# Tuning a nanobody against YpeB

The target is the uncharacterized protein YpeB from Escherichia coli O157:H7.

Target sequence: MEKEQLIEIANTIMPFGKYKGRRLIDLPEEYLLWFARKDEFPAGKLGELMQITLLIKTEGLTQLVQPLKRPL

Starting nanobody, numbered sequentially: QWQLVESGGGLVQAGGSLRLSCTASGFTVSNRISAWYRQTAGNEREWVAFISSKGLILYAKSVKGRFTISRDNAKNTVYLQMNSLKPEDTAVYYCATWSTSMSDFNEWHWGQGTPVTVSS

Computed backbone of the complex, before any changes:
């Protein structure tokens, strides 16, 4: 897990679904767990970042990401 | 003081299997995030798998269903079982761990890497 990935989960916007328009770090953990359980994470970079987001939230490390948010 | 040592890499035929090991000394892996990354020459490291301190397991899409990450806390070791290997899995494989403490999160530990070559 690299610093650039933490910056990305703080500033990448969910492009679809129930929480479209939220930063990835602001997605509910249970929503991300649904993707994990069903093996339905998107392909490519978005799915990778969503998995890193789930990891961060599960470990209780969301505070590390909050200062990395930029104005949208 | 702190060390991660990868082992188990080598040359294997396509379709074959390898089991990589990553043994920690100077700290314990049980309360840490552990991961496998891989790197080919001239490219950035690519994430392969995570195992969280709470046992959450995540895989890169390219390896899911073929690779299995696991942790043996009694042996202070993280494993990567690699099955159905393909030539595109050829890389140097790195083990990594991170502290889950907010004050110590900058304590990143990387191994030296173990090379894996998958021949066609």
């Amino acid at each position: 897990m690299e610093k650039e990935q933490l910056i990305e989960i703080a500033n990448t916007i969910m492009p679809f679904g129930k929480y479209k328009g939220r930063r990835l770090i602001d997605l509910p953990e249970e929503y991300l767990l649904w993707f994990a359980r069903k093996d339905e994470f998107p392909a490519g970079k978005l799915g990778e970042l969503m998995q890193i987001t789930l990891l961060i939230k599960t470990e209780g490390l969301t505070q590390l990401v909050q200062p990395l948010k930029r104005p949208l | 003081q702190w060390q991660l040592v990868e082992s188990g890499g080598g040359l294997v035929q396509a379709g074959g299997s390898l089991r990589l090991s990553c043994t920690a000394s100077g700290f314990t892996v049980s309360n840490r995030i552990s991961a496998w990354y891989r790197q080919t020459a001239g490219n950035e490291r690519e994430w392969v798998a995570f195992i969280s301190s709470k046992g959450l397991i995540l895989y890169a899409k390219s390896v899911k269903g073929r690779f299995t990450i696991s942790r043996d806390n009694a042996k202070n070791t993280v494993y990567l079982q690699m099955n159905s290997l393909k030539p595109e899995d050829t890389a140097v494989y790195y083990c990594a761990t991170w502290s889950t403490s907010m004050s110590d999160f900058n304590e990143w530990h990387w191994g030296q890497g173990t090379p894996v070559t998958v021949s066609s």

All structures and binding outcomes here are computed, not measured.

## 1. Met102Pro/Trp108Pro

In CDR3, Met102 rests against the target's Leu61, Gln63 and Leu64, and Trp108 against its Met1 and Glu2. What happens when both become proline?

Predicted binding is greatly improved, and this mutant becomes the parent sequence. Pro102 keeps both leucine contacts, while Pro108 makes no lasting contact. The prolines may stiffen the loop in a useful shape, though neither can be credited alone.

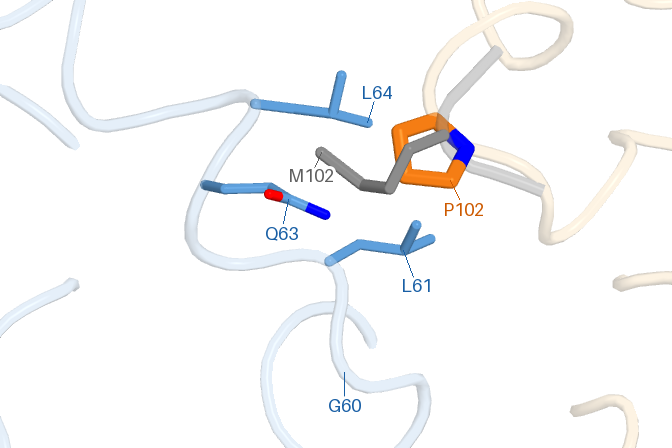
Met102Pro (old side chain gray, new orange) beside target Leu61, Gln63 and Leu64 (blue). In every panel, a dashed line is a polar contact in that particular model; the description keeps to bonds found in a majority of the models.

## 2. Ser52Met/Pro102Leu

Ser52 in CDR2 hydrogen-bonds to target Glu59, and Pro102 touches target Leu61 and Leu64. How do larger, hydrophobic replacements fare?

They greatly reduce predicted binding. Leu102 adds target Gln63, while Met52 trades Glu59 for target Leu55, and binder Lys54 loses its bond to the target's Thr58 backbone. Methionine may crowd a site suited to a small polar residue.

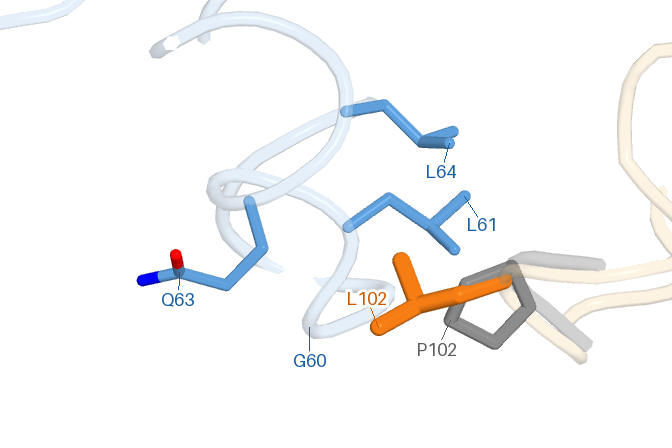
Pro102Leu beside target Leu61, Gln63 and Leu64.

## 3. Ser53Asn/Trp98Val

Ser53 in CDR2 bonds to target Glu59 through both backbone and side chain. Trp98 in CDR3 lies against target Met1 and bonds to its backbone. Can asparagine and valine stand in?

Predicted binding is sharply reduced. Asn53 keeps only the backbone bond, and Val98 has no stable partner. Either loss could contribute.

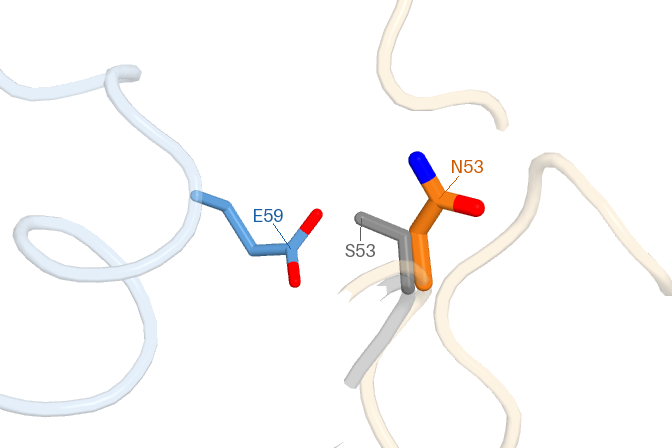
Ser53Asn beside target Glu59.

## 4. Ser53His/Pro102Leu

What if histidine replaces Ser53 at target Glu59, while leucine replaces Pro102 over target Leu61 and Leu64?

The pair reduces predicted binding. His53 preserves both hydrogen bonds, whereas Leu102 shifts from target Leu61 to Gln63. Losing proline's rigidity or fit is a plausible cause, although histidine's bulk may also matter.

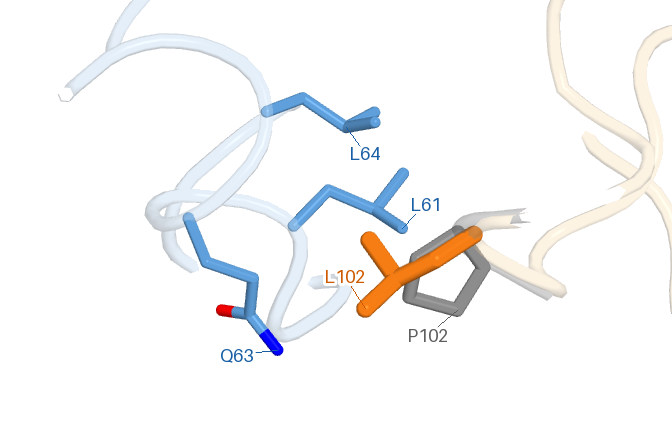
Pro102Leu with target Leu61, Gln63 and Leu64.

## 5. Ser52His/Thr100His

Ser52 bonds to target Glu59, while Thr100 in CDR3 only grazes target Glu59 and Leu61. Is there room for two histidines?

Predicted binding is greatly reduced. The modelled complex is too uncertain to read contacts from, so crowding around Glu59 is only a guess.

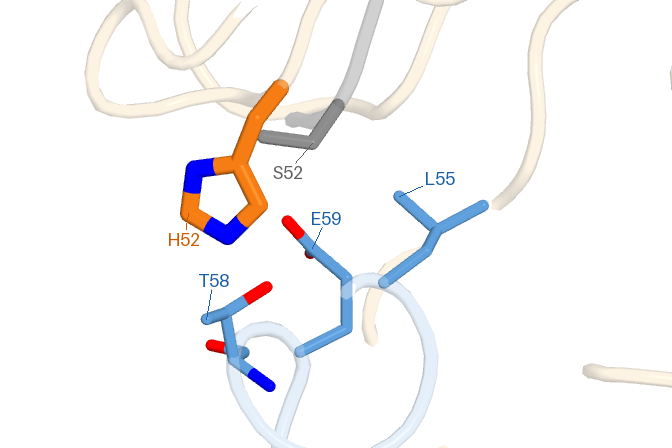
Ser52His near target Leu55, Thr58 and Glu59.

## 6. Asn106Phe

Asn106 in CDR3 has no consistent contact with the target. What does an aromatic ring do here?

It improves predicted binding, and the edit joins the parent sequence. Phe106 settles against target Lys3 and Leu6. The leucine and the lysine's hydrocarbon stem probably offer a nonpolar surface that asparagine leaves unused.

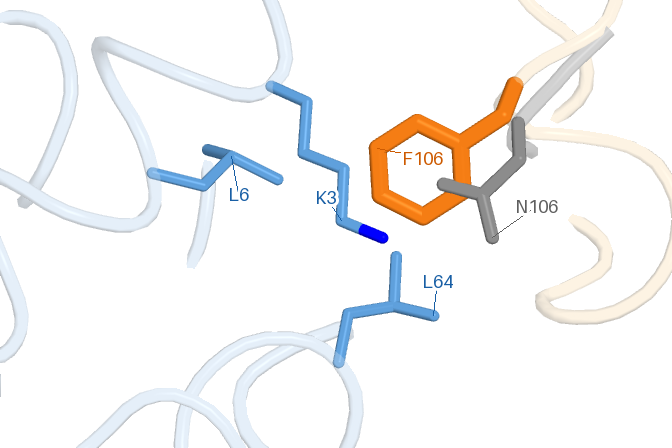
Asn106Phe near target Lys3, Leu6 and Leu64.

## 7. Pro102Arg/Phe105Trp

Phe105 in CDR3 nestles among target Met1, Leu6, Leu61 and Leu64, sharing the last two with Pro102. What follows when both binder residues grow?

Predicted binding is reduced. Trp105 adds target Ile56, and Arg102 bonds to target Gln63 but leaves Leu61. The gains may be outweighed by a looser loop or an oversized ring.

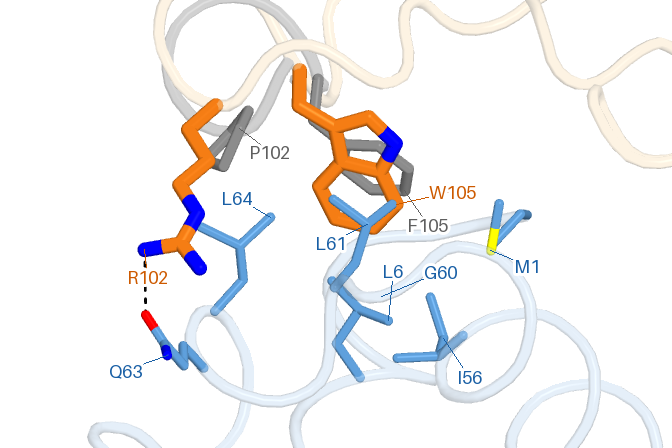
Pro102Arg/Phe105Trp among target Met1, Leu6, Ile56, Leu61, Gln63 and Leu64.

## 8. Thr100His

Thr100 sits at the fringe of target Glu59 and Leu61. How does histidine fare here on its own?

This edit reduces predicted binding. His100 gains a hydrogen bond to Glu59, but binder Pro102 loses Leu61, suggesting that the ring displaces the loop. A new hydrogen bond need not be a net gain.

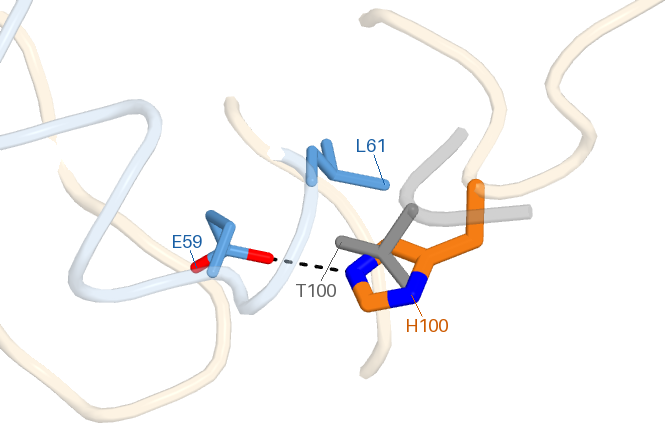
Thr100His beside target Glu59 and Leu61.

## 9. Leu58His/Tyr59Leu

In CDR2, Leu58 leans on target Gln51, which Tyr59 just brushes. What comes of changing both?

The result is reduced predicted binding. His58 moves to target Leu54 and Leu55, and the Leu59 backbone bonds to Gln51. Binder Ile33 and Leu56 each lose one of those target leucines, so histidine may be displacing its neighbours.

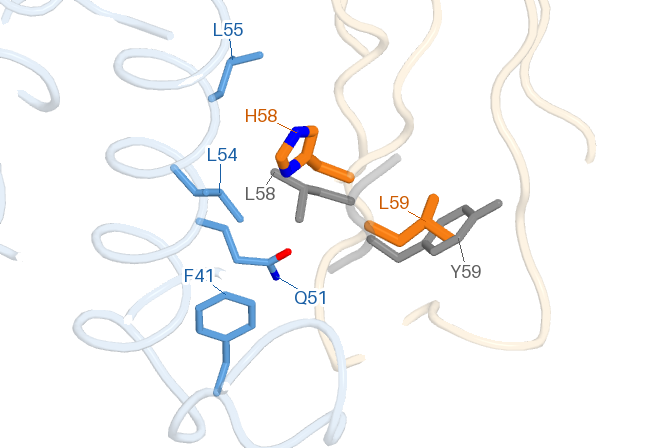
Leu58His/Tyr59Leu near target Phe41, Gln51, Leu54 and Leu55.

## 10. Phe105Leu

Phe105 spans target Met1, Leu6, Leu61 and Leu64. Can a smaller hydrophobic residue do that job?

Predicted binding is greatly reduced. Leu105 reaches only Leu61 and Leu64. This single edit suggests that the broad ring matters because it bridges those leucines and the target's N-terminal residues.

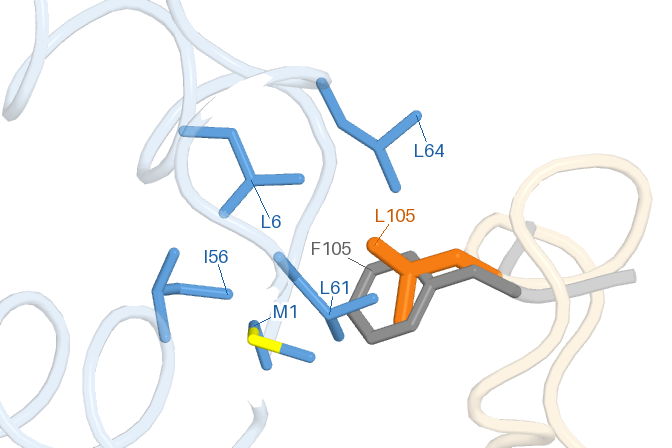
Phe105Leu among target Met1, Leu6, Ile56, Leu61 and Leu64.

## 11. Trp98Val/Phe105Met

Trp98 and Phe105 both touch target Met1, and Phe105 also meets the nearby leucines. What if both stay hydrophobic but lose their rings?

This mutant shows strongly reduced predicted binding. Met105 keeps the leucines but misses Met1, and Val98 hardly reaches it. Poorer burial of the target's methionine is a likely cause.

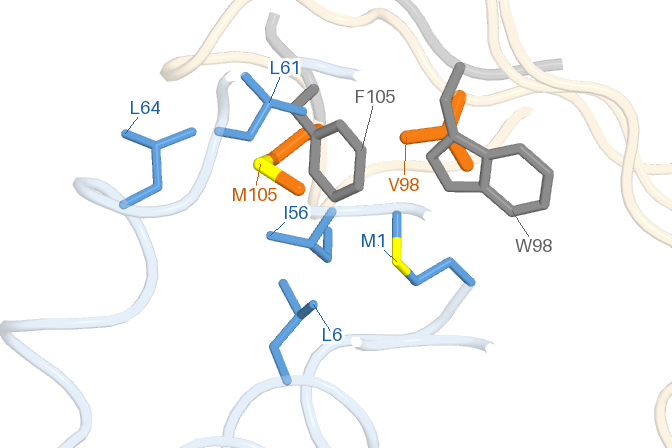
Trp98Val/Phe105Met among target Met1, Leu6, Ile56, Leu61 and Leu64.

## 12. Leu58Ile/Phe106Glu

Leu58 contacts target Gln51, and Phe106 covers target Lys3 and Leu6. How does isoleucine at 58 fare alongside a negative charge near that lysine?

Predicted binding is reduced. Ile58 adds target Ile52 and Leu55, but Glu106 forms no salt bridge or other lasting contact. Losing the ring probably costs more than isoleucine could supply.

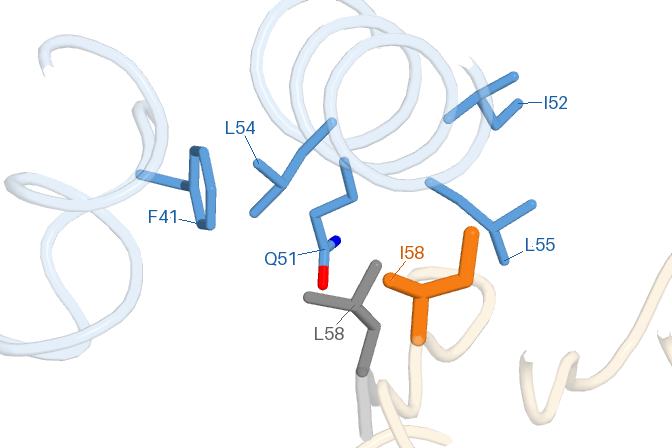
Leu58Ile near target Gln51, Ile52, Leu54 and Leu55.

## 13. Ser53Pro/Lys54Arg

Ser53 hydrogen-bonds to target Glu59, while in this parent sequence Lys54 only skims target Thr58 and Glu59. What do proline and arginine change?

Predicted binding is essentially unchanged, so the parent sequence stays. Pro53 lies against Glu59 without hydrogen bonds, while Arg54 bonds to the Thr58 backbone and, through its own backbone, to Glu59. Gains and losses may cancel.

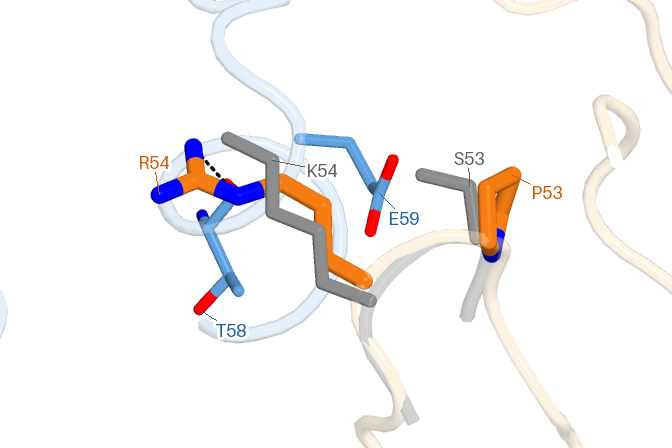
Ser53Pro/Lys54Arg beside target Thr58 and Glu59.

## 14. Lys54Arg/Phe106Gly

Lys54 lies at the edge of target Thr58 and Glu59, and Phe106 on target Lys3 and Leu6. What if the same arginine comes with glycine at 106?

Together they greatly reduce predicted binding. Arg54 again bonds to the Thr58 backbone, but Gly106 loses Leu6 and scarcely meets Lys3. Since arginine is tolerated in the previous mutant, the missing ring is the likelier cause.

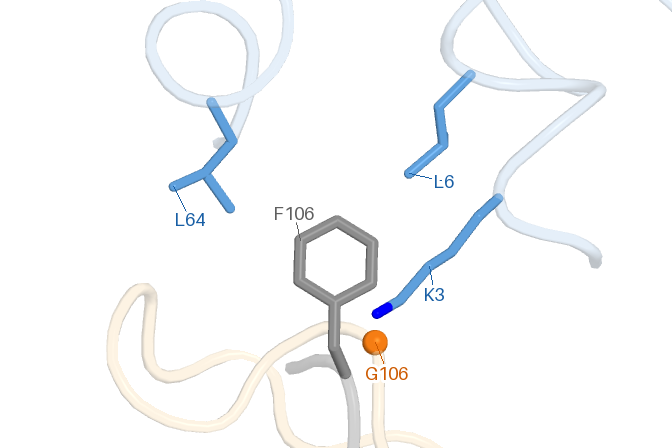
Phe106Gly near target Lys3, Leu6 and Leu64.

## 15. Ser53Pro/Thr100Val

Ser53 bonds to target Glu59, and Thr100 lightly touches target Glu59 and Leu61. What happens when both lose their hydroxyls?

Predicted binding is slightly improved, and both edits enter the parent sequence. Val100 fits against Glu59 and Leu61, Pro53 rests on Glu59, and binder Ser52 and the Lys54 backbone gain bonds to that glutamate. Valine, shaped like threonine but nonpolar, may suit Leu61 better, though its effect is not isolated.

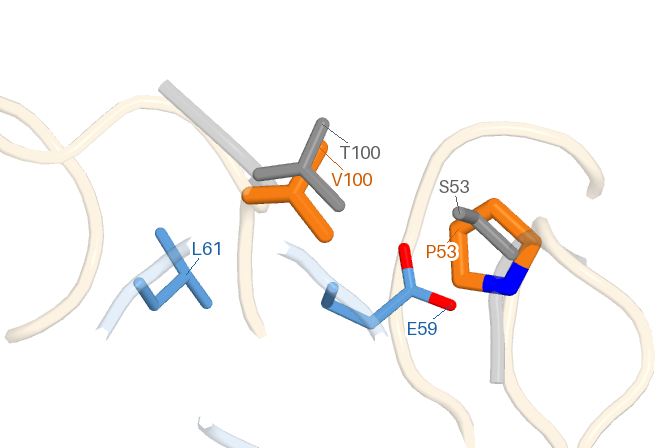
Ser53Pro/Thr100Val beside target Glu59 and Leu61.

## 16. Trp98Ser/Val100Tyr

Trp98 covers target Met1 and bonds to its backbone, while Val100 meets target Glu59 and Leu61. Can the aromatic bulk move from 98 to 100?

The move greatly reduces predicted binding. Ser98 keeps the hydrogen bond but not the packing, and Tyr100 adds a bond to Glu59 as CDR1's Ile33 loses target Leu55 and Glu59. Both lost tryptophan packing and crowding at 100 may contribute.

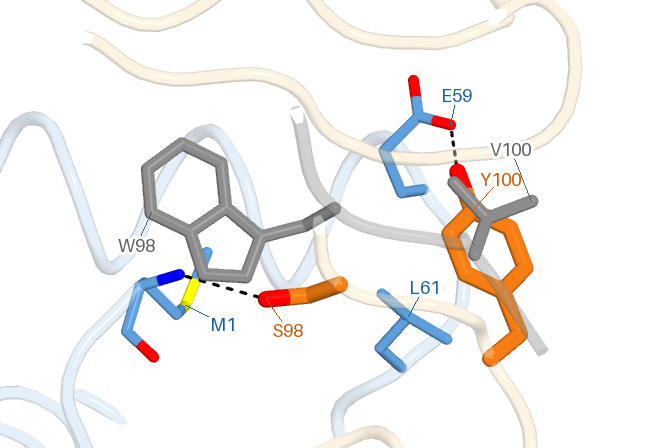
Trp98Ser/Val100Tyr near target Met1, Glu59 and Leu61.

## What YpeB wants from a binder

Mutant 15 is the best overall. It carries Ser53Pro/Thr100Val/Met102Pro/Asn106Phe/Trp108Pro, and its predicted binding is greatly improved over the start.

Final sequence: QWQLVESGGGLVQAGGSLRLSCTASGFTVSNRISAWYRQTAGNEREWVAFISPKGLILYAKSVKGRFTISRDNAKNTVYLQMNSLKPEDTAVYYCATWSVSPSDFFEPHWGQGTPVTVSS

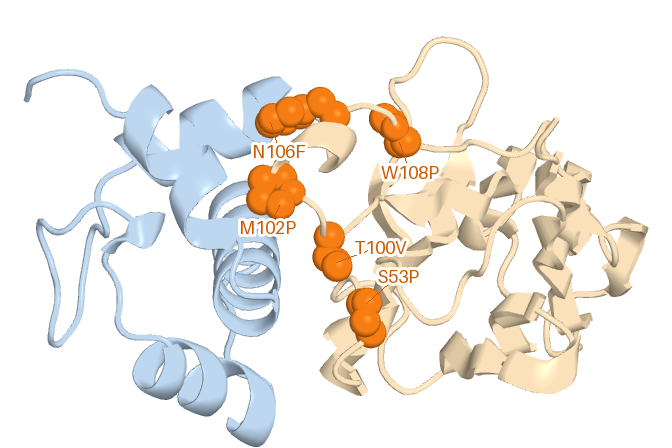
The final complex, with the target pale blue, the binder pale orange and side chains that differ from the start as orange spheres.

The predictions favor aromatic CDR3 residues on the target's hydrophobic surface: Trp98 on Met1, Phe105 between Met1 and the leucine cluster, and Phe106 on Lys3 and Leu6. Single edits support both phenylalanines. Paired edits support prolines at binder positions 102 and 108 and, more weakly, a compact valine at 100.

Around target Glu59, they favor a small hydrogen-bond donor at binder position 52 and accept proline at 53. Binder Ile33, Trp47, Phe50, Leu56 and Leu58 line the target from Glu48 to Glu59, and framework Lys64 forms a salt bridge with target Asp39, though no edit isolates these contributions.

The predictions argue against shrinking the rings at 98, 105 and 106, adding bulk at 52 or 100, or replacing Pro102, even when the change brings a new hydrogen bond.